# Exploring mutations in an antibody Fv against a UrcA family protein

The target is a UrcA family protein from Rhizobiales bacterium UBA3134, possibly a single domain of it.

Target sequence: MLVMCLPSVALADREKADMCAVSLQADAKRIYEEVVPSVAASTNIKRIARRQAKLLARAGKIDSANAVASTLQARTCLRLARPGR

Starting Fv, with each chain numbered sequentially: VH: DVQLQESGPSLVKPSQTLSLTCSVTGDSVSRRAWSWIRKFPGNRLEYMGYVNYEGETYYNPSLKSRISITRDTSKNQYYLDLNSVTTEDTATYYCANGRLNYWGQGTLVTVSA VL: DIVLTQSPATLSVTPGNSVSLSCRASQSVRSYLHWYQQKSHESPRLLIKYANELESGIPSRFSGSGSGTDFTLSINSVETEDFGMYFCQQDKDDPSTFGGGTKLEIK

This is the structural model for those sequences.
Amino acid sequence: MLVMCLPSVALADREKADMCAVSLQADAKRIYEEVVPSVAASTNIKRIARRQAKLLARAGKIDSANAVASTLQARTCLRLARPGR
Amino acid sequence: DVQLQESGPSLVKPSQTLSLTCSVTGDSVSRRAWSWIRKFPGNRLEYMGYVNYEGETYYNPSLKSRISITRDTSKNQYYLDLNSVTTEDTATYYCANGRLNYWGQGTLVTVSA
Amino acid sequence: DIVLTQSPATLSVTPGNSVSLSCRASQSVRSYLHWYQQKSHESPRLLIKYANELESGIPSRFSGSGSGTDFTLSINSVETEDFGMYFCQQDKDDPSTFGGGTKLEIK
């Protein structure tokens, strides 16, 4: 299948983002994993990440006391999935 | 350290409501999500639901019409009510925090005529 | 609901030997799989969170691996205090669900 010269740049960006996320602490990594599938369709990664962190905290799946910090850490890696944003 | 302690009756008759209290020390009920879990004879565990820091609840659909989880933040307690019990509700009931890394000691509730 | 299938149901081991316990999910839970120990007359105790992260205070002889649908809890050099029940639990989807457990007993 002939594909894949241009998509290889987009794939590399996602691979870089995933490698960044390996180093995240557990709550931030969970936020990253919930948000990263939606990065290509969104113009506002900050808002999506904040929303997902709130949903996880309300369900008790991440620590509500650290949700803001965890969101900021996840965003550091999420930006790599969409360079320039 | 966070500690949780279940209290309530150990015997409930069929068709009645099972009511349990979880008393929390070392953390505030108003600041976290708090869960109920039960373990049936035969070692099957079932997640029942939670109440969170905004007072919102989630209930396992298997229990949705019968379960209520509430809290009293002034007493630092939260509660389980399970309506219309049958002998199949016989289990050890645990309270736990939202991450399930702190558990109460568990209380056995037997449903018997 | 996501079904977690643990195997074997019972595992007999001589202290000092190493063991592995399996948990298989009916669909991907990614890394949101956690392991608990429950000894007789005790509450469950969290051992491993997020498939492979050791909980604070848990001995380093415990480790976890896997992602997606296949997960393993390993105990290197089993000690006498390790005997009891082991459960896996997923919180990827609601409701959270538990495996049926593996009983670790002395051979």

All structures and effects on binding described here are computer predictions rather than measurements.

## 1. Heavy Ala33Lys + heavy Tyr50Gln

Heavy Ala33 in CDR-H1 grazes target Arg58, Ala59 and Gly60, while heavy Tyr50 in CDR-H2 rests against target Ala59. With both replaced, predicted binding is greatly reduced, and the starting design is kept.

The variant has no reliable binding position, so its contacts cannot be read. A long lysine may crowd the site, or glutamine may fail to replace the ring's packing.

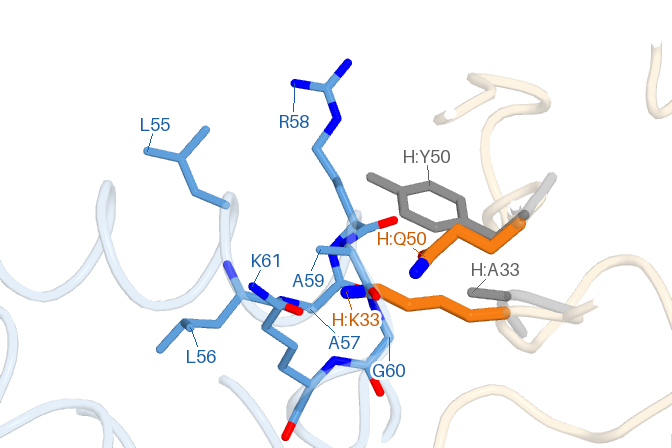
Heavy Ala33Lys + heavy Tyr50Gln are overlaid on the earlier pose near target Leu55 to Lys61, with old side chains gray, new ones orange and target residues blue. Here and below, any dashes link polar atoms that lie close in one sampled model; the text goes by what most predictions agree on, which may be fewer bonds.

## 2. Heavy Tyr50Asp

This time heavy Tyr50 changes alone, trading the ring that covers target Ala59 for a short acid. Predicted affinity decreases sharply, and the mutation is dropped.

Again, no dependable complex emerges. Alanine offers a small nonpolar surface, which probably suits an aromatic ring far better than a carboxylate that must shed water to approach it.

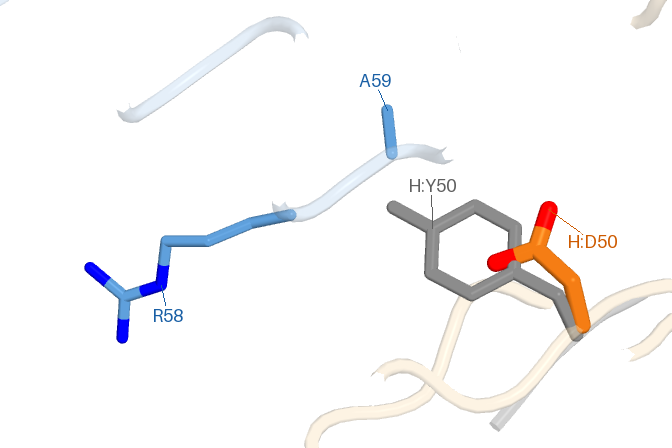
Heavy Tyr50Asp is overlaid on the earlier pose beside target Arg58 and Ala59.

## 3. Heavy Asn52Trp + light Asp91Ala

Heavy Asn52 in CDR-H2 lies against target Arg58 and hydrogen-bonds to its backbone. Light Asp91 in CDR-L3 forms a salt bridge with target Arg30, and its backbone hydrogen-bonds to target Arg30 and Lys61. The pair of mutations strongly reduces predicted binding and is discarded.

The Fv cannot be placed with confidence. Tryptophan may be too bulky, and alanine cannot form the salt bridge, so either could be responsible.

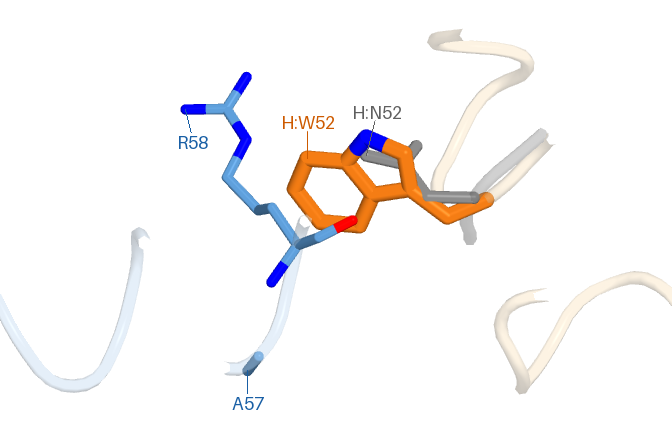
Heavy Asn52Trp is superimposed on the earlier pose next to target Ala57 and Arg58.

## 4. Light Ser31Lys

Light Ser31 in CDR-L1 makes only glancing contact with target Glu33. With lysine here, predicted binding is essentially unchanged, so serine stays.

The lysine finds no lasting partner. Elsewhere, light Lys49 meets target Ala26 and light Glu53 pairs with target Lys29, while light Tyr32 loses its hydrogen bond to target Glu33. Placing a positive charge near an acid does not guarantee a salt bridge.

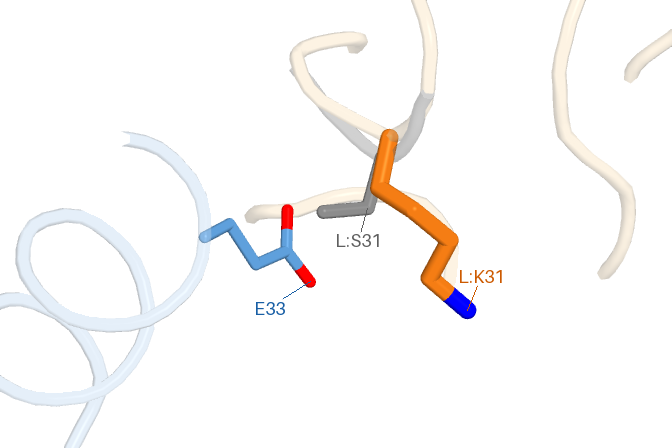
Light Ser31Lys is shown with target Glu33.

## 5. Heavy Tyr53Asn

The ring of heavy Tyr53 in CDR-H2 lies across target Ala57, Arg58 and Ser64. Predicted affinity decreases with asparagine, and the tyrosine is retained.

The smaller residue only brushes target Arg58. That arginine also loses its backbone hydrogen bond with heavy Asn52 and its salt bridge with heavy Glu56, suggesting that the ring helps hold neighboring contacts in place.

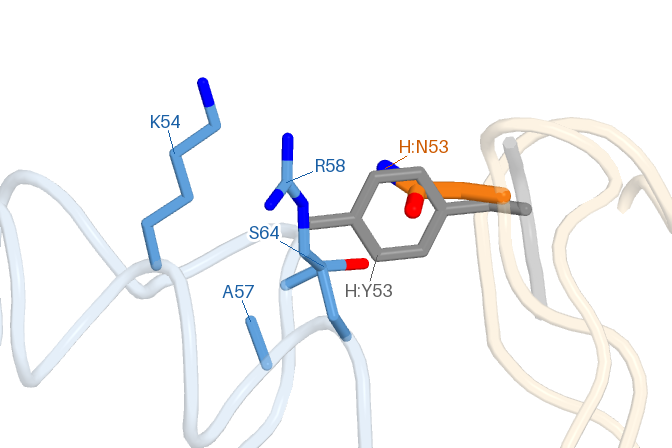
Heavy Tyr53Asn appears among target Lys54, Ala57, Arg58 and Ser64.

## 6. Heavy Tyr53Arg

Arginine now replaces the same ring over target Ala57, Arg58 and Ser64. Predicted binding is severely reduced, leaving the starting sequence as the best design so far.

No trustworthy arrangement is found. Like asparagine, arginine gives up the aromatic packing, and it may also be repelled by target Arg58.

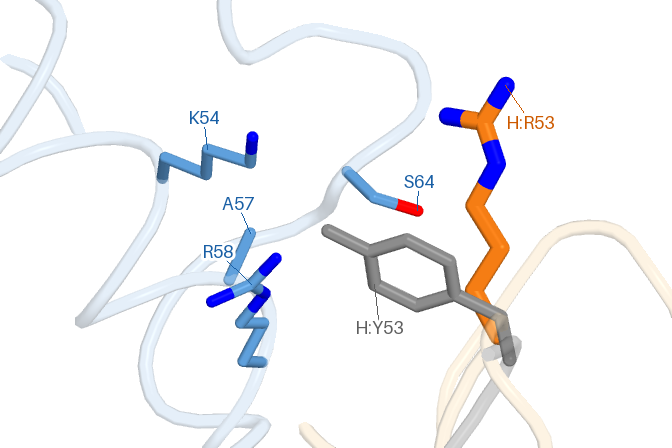
Heavy Tyr53Arg is drawn with target Lys54, Ala57, Arg58 and Ser64.

## 7. Heavy Tyr53Asn + light Tyr32Phe

The mutation from variant 5, which removes the ring over target Ala57, Arg58 and Ser64, is joined by one in CDR-L1. There, light Tyr32 leans on target Arg30 and hydrogen-bonds to target Glu33. Predicted binding is about unchanged, and neither mutation is adopted.

Heavy Asn53 scarcely reaches target Ser64, while light Phe32 packs against target Arg30, Glu33 and Glu34. Light Arg30 shifts its packing from target Glu33 to Pro37. Since heavy Tyr53Asn alone reduces predicted binding, the phenylalanine appears to compensate. A neutral pair can conceal opposing effects.

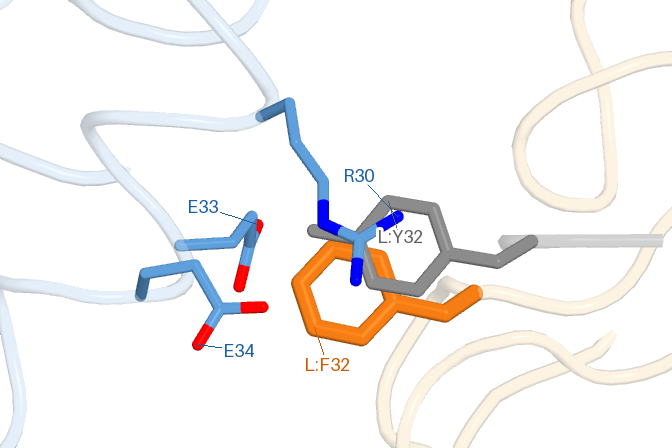
Light Tyr32Phe is shown beside target Arg30, Glu33 and Glu34.

## 8. Light Asp94Lys + light Ser96Phe

In CDR-L3, light Asp94 forms a salt bridge with target Lys61, whereas light Ser96 has no consistent target contact. The variant brings a large decrease in predicted affinity and is set aside.

Its position on the target is uncertain. Reversing the charge probably turns attraction to target Lys61 into repulsion, though the bulky phenylalanine could also disturb the loop.

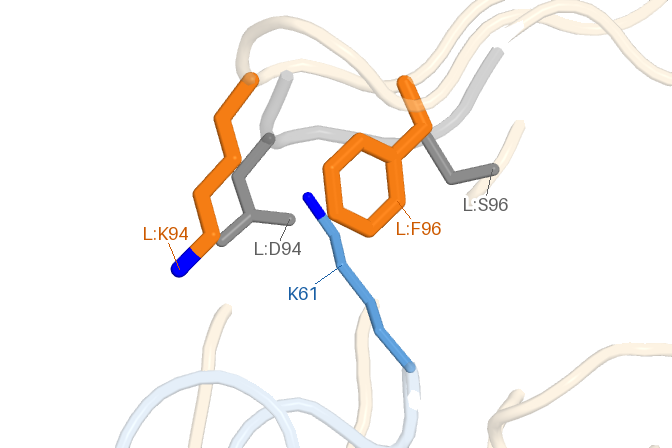
Light Asp94Lys + light Ser96Phe are drawn with target Lys61.

## 9. Light Glu53Asp

Light Glu53 in CDR-L2 sits against target Ala26, and aspartate keeps its charge on a shorter side chain. Predicted binding is improved, making this the best design so far.

Light Asp53 only skims target Ala26, and the framework residue light Lys49 now packs there. Heavy Arg99 stops packing against target Asp63, and light Tyr32 loses its hydrogen bond to target Glu33. The shorter acid may make room for the lysine, but the contacts do not clearly explain the gain.

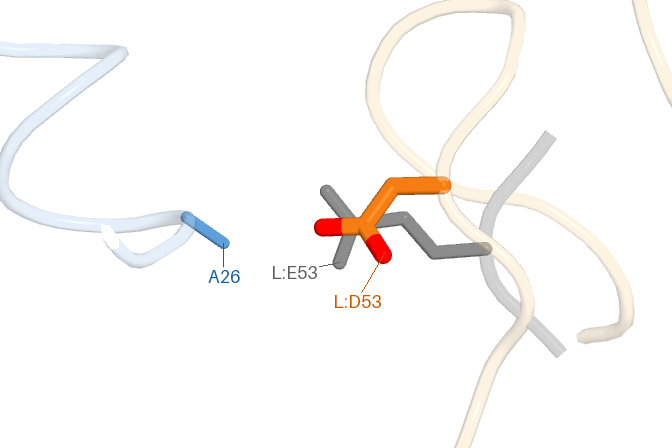
Light Glu53Asp appears next to target Ala26.

## 10. Heavy Arg31Asp + heavy Tyr50Arg

Heavy Arg31 in CDR-H1 hydrogen-bonds through its backbone to target Ser64, and heavy Tyr50 covers target Ala59. Predicted affinity decreases steeply, so both original residues remain.

There is no reliable complex to inspect. A backbone bond can in principle survive a side-chain swap, so the lost ring is a plausible cause, as in variant 2. The charge reversal may contribute too.

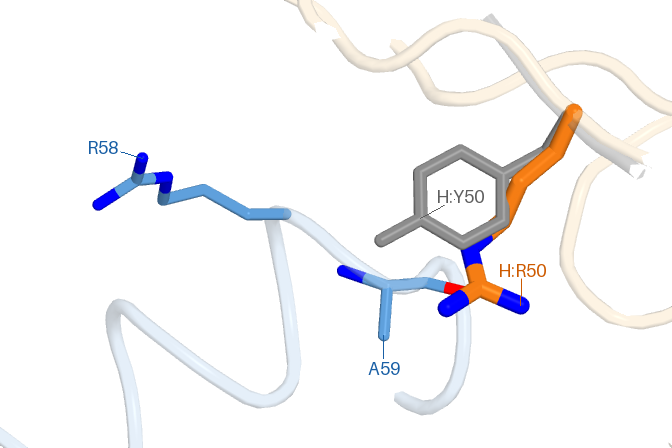
Heavy Tyr50Arg is shown near target Arg58 and Ala59.

## 11. Heavy Tyr50Ile + heavy Gly98Arg

Heavy Tyr50, the partner of target Ala59, changes together with heavy Gly98 in CDR-H3, which lightly touches target Gly60. Predicted binding is much reduced, and the variant is rejected.

Heavy Ile50 makes only faint contact with target Arg58, Ala59 and Gly60. Heavy Arg98 hydrogen-bonds to the backbone of target Gly60 and Ile62 and packs against them and target Asp63. However, the Fv shifts, breaking the bonds from heavy Arg31, Arg32 and Asn52 to target Ser64, Asp63 and Arg58, respectively. The new contacts apparently cannot repay the loss of the established fit.

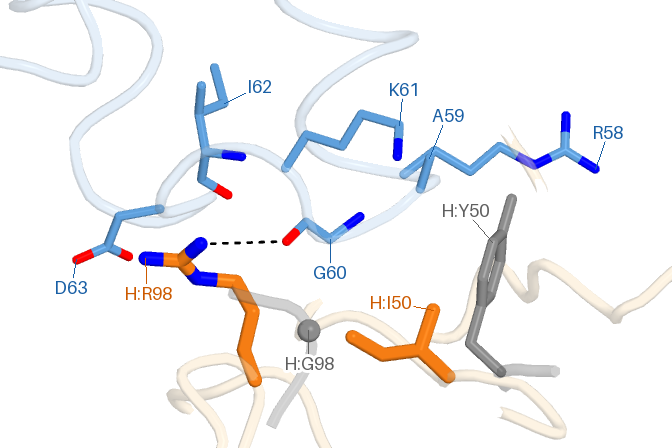
Heavy Tyr50Ile + heavy Gly98Arg are displayed along target Arg58 to Asp63.

## 12. Heavy Arg99Lys + light Tyr32Phe

Heavy Arg99 in CDR-H3 forms a salt bridge with target Asp27, touches target Ile62 and shares a backbone hydrogen bond with target Gly60. In the best design so far, light Tyr32 lies against target Arg30 and Glu33 and hydrogen-bonds to target Glu34. Predicted affinity increases, and both mutations are carried forward alongside light Glu53Asp.

Heavy Lys99 preserves the arginine's contacts and adds packing against target Lys61. Light Phe32 rests on target Arg30, Glu33 and Glu34, although light Arg30 loses a salt bridge to target Glu33. Charged side chains have nonpolar stems, which may suit a ring without a hydroxyl. This agrees with variant 7, but the share due to each mutation is unknown.

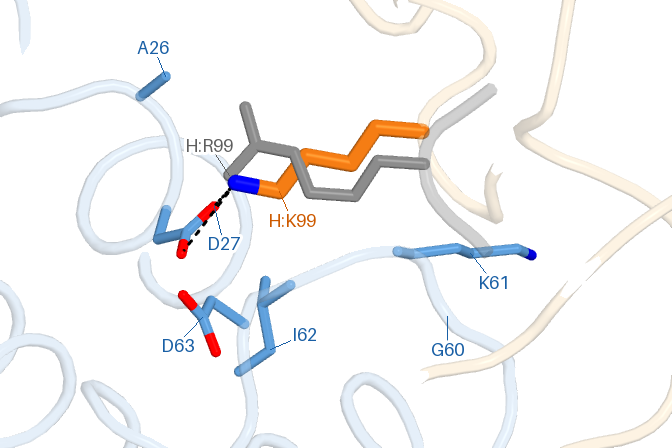
Heavy Arg99Lys is drawn with target Ala26, Asp27 and Gly60 to Asp63.

## 13. Heavy Arg32Tyr + light Tyr50Phe

Heavy Arg32 in CDR-H1 makes a salt bridge with target Asp63, and light Tyr50 in CDR-L2 contacts target Ala26 and Arg30. Together the mutations improve predicted binding, and the variant becomes the best design so far.

Heavy Tyr32 packs against target Asp63 in place of the salt bridge. Light Phe50 keeps the earlier contacts and also reaches target Lys29, while light Ser31 gains a hydrogen bond to target Glu33. Closer packing may outweigh the lost charge pair, though neither mutation is tested alone.

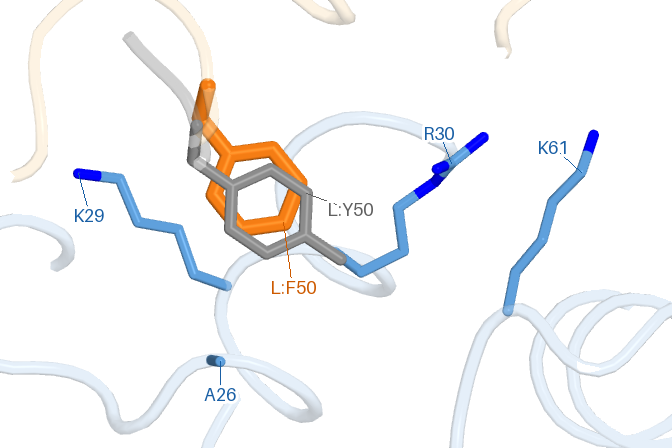
Light Tyr50Phe appears with target Ala26, Lys29, Arg30 and Lys61.

## 14. Light Phe32Tyr + light Phe50Tyr

Hydroxyls return to light Phe32, which touches target Arg30, Glu33 and Glu34, and light Phe50, which touches target Ala26, Lys29 and Arg30. Predicted affinity decreases, so both phenylalanines stay.

Light Tyr32 regains hydrogen bonding to target Glu34, but light Tyr50 does not pack against target Lys29, and light Ser31 loses its bond to target Glu33. At one or both sites, a hydroxyl probably costs more in packing and lost hydration than it returns.

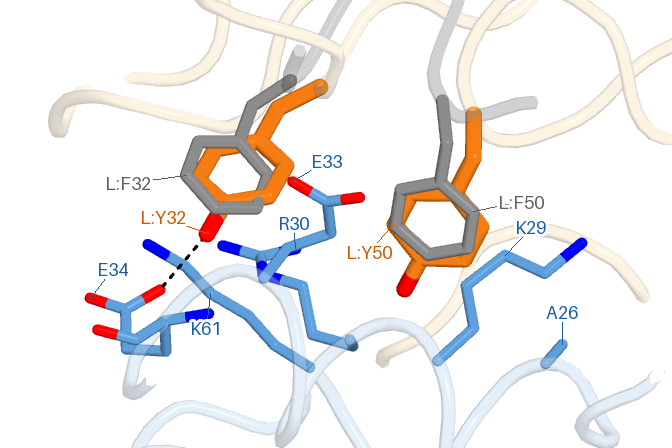
Light Phe32Tyr + light Phe50Tyr are shown with target Ala26, Lys29, Arg30, Glu33, Glu34 and Lys61.

## 15. Heavy Gly98Leu

Heavy Gly98, just within reach of target Gly60, receives a branched nonpolar side chain. Predicted binding is greatly reduced, and glycine is kept.

The variant settles into no convincing position. Together with variant 11, this suggests that the site has little room for bulk, or that the loop needs glycine's backbone flexibility.

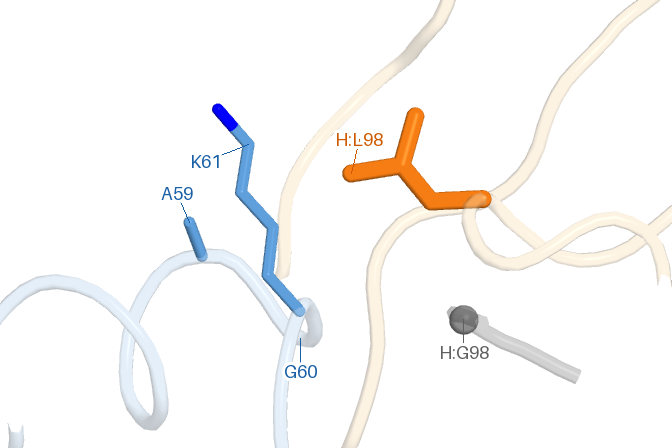
Heavy Gly98Leu is drawn beside target Ala59, Gly60 and Lys61.

## What this target wants from a binder

The best design overall is variant 13, carrying heavy Arg32Tyr + heavy Arg99Lys + light Tyr32Phe + light Tyr50Phe + light Glu53Asp. Its predicted binding is greatly improved over the start, and its interface is modeled with confidence.

Final sequence: VH: DVQLQESGPSLVKPSQTLSLTCSVTGDSVSRYAWSWIRKFPGNRLEYMGYVNYEGETYYNPSLKSRISITRDTSKNQYYLDLNSVTTEDTATYYCANGKLNYWGQGTLVTVSA VL: DIVLTQSPATLSVTPGNSVSLSCRASQSVRSFLHWYQQKSHESPRLLIKFANDLESGIPSRFSGSGSGTDFTLSINSVETEDFGMYFCQQDKDDPSTFGGGTKLEIK

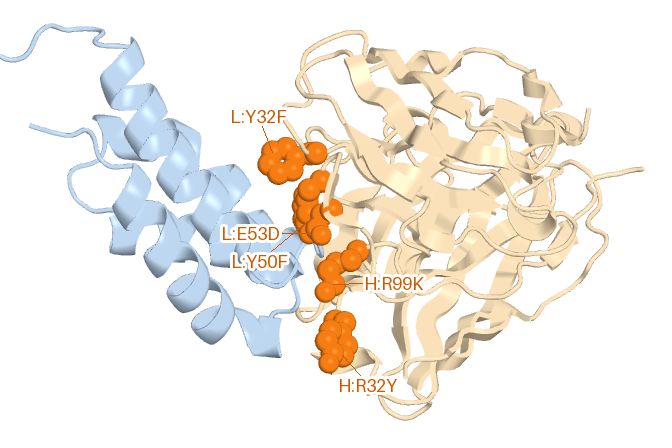
The whole final complex shows the target in pale blue and the Fv in pale orange, with side chains that differ from the start as orange spheres.

On the heavy chain, the predictions favor aromatic rings at Tyr50 and Tyr53, against the end of the target helix at Ala57 to Ala59. Heavy Asn52 and the acidic Glu54 and Glu56 hold target Arg58. Along the adjoining target loop, the backbone of heavy Arg31 bonds to Ser64, and heavy Tyr32 covers Asp63. A positive side chain suits heavy position 99, where lysine bridges target Asp27 and Asp63 in the final complex.

On the light chain, the predictions favor the phenylalanine pair at positions 32 and 50, lying along the target helix from Ala26 to Glu34. Complementary charges surround them: light Arg30, Asp53 and Asp91 pair with target Glu34, Lys29 and Arg30, respectively. Light Ser31 adds a hydrogen bond to target Glu33.

The predictions argue against removing the rings at heavy positions 50 and 53 or adding bulk at heavy Gly98. They also disfavor heavy Asn52Trp + light Asp91Ala and light Asp94Lys + light Ser96Phe, each tested only as a pair. Overall, they favor mostly modest changes that refine packing while preserving the way the Fv sits on the target.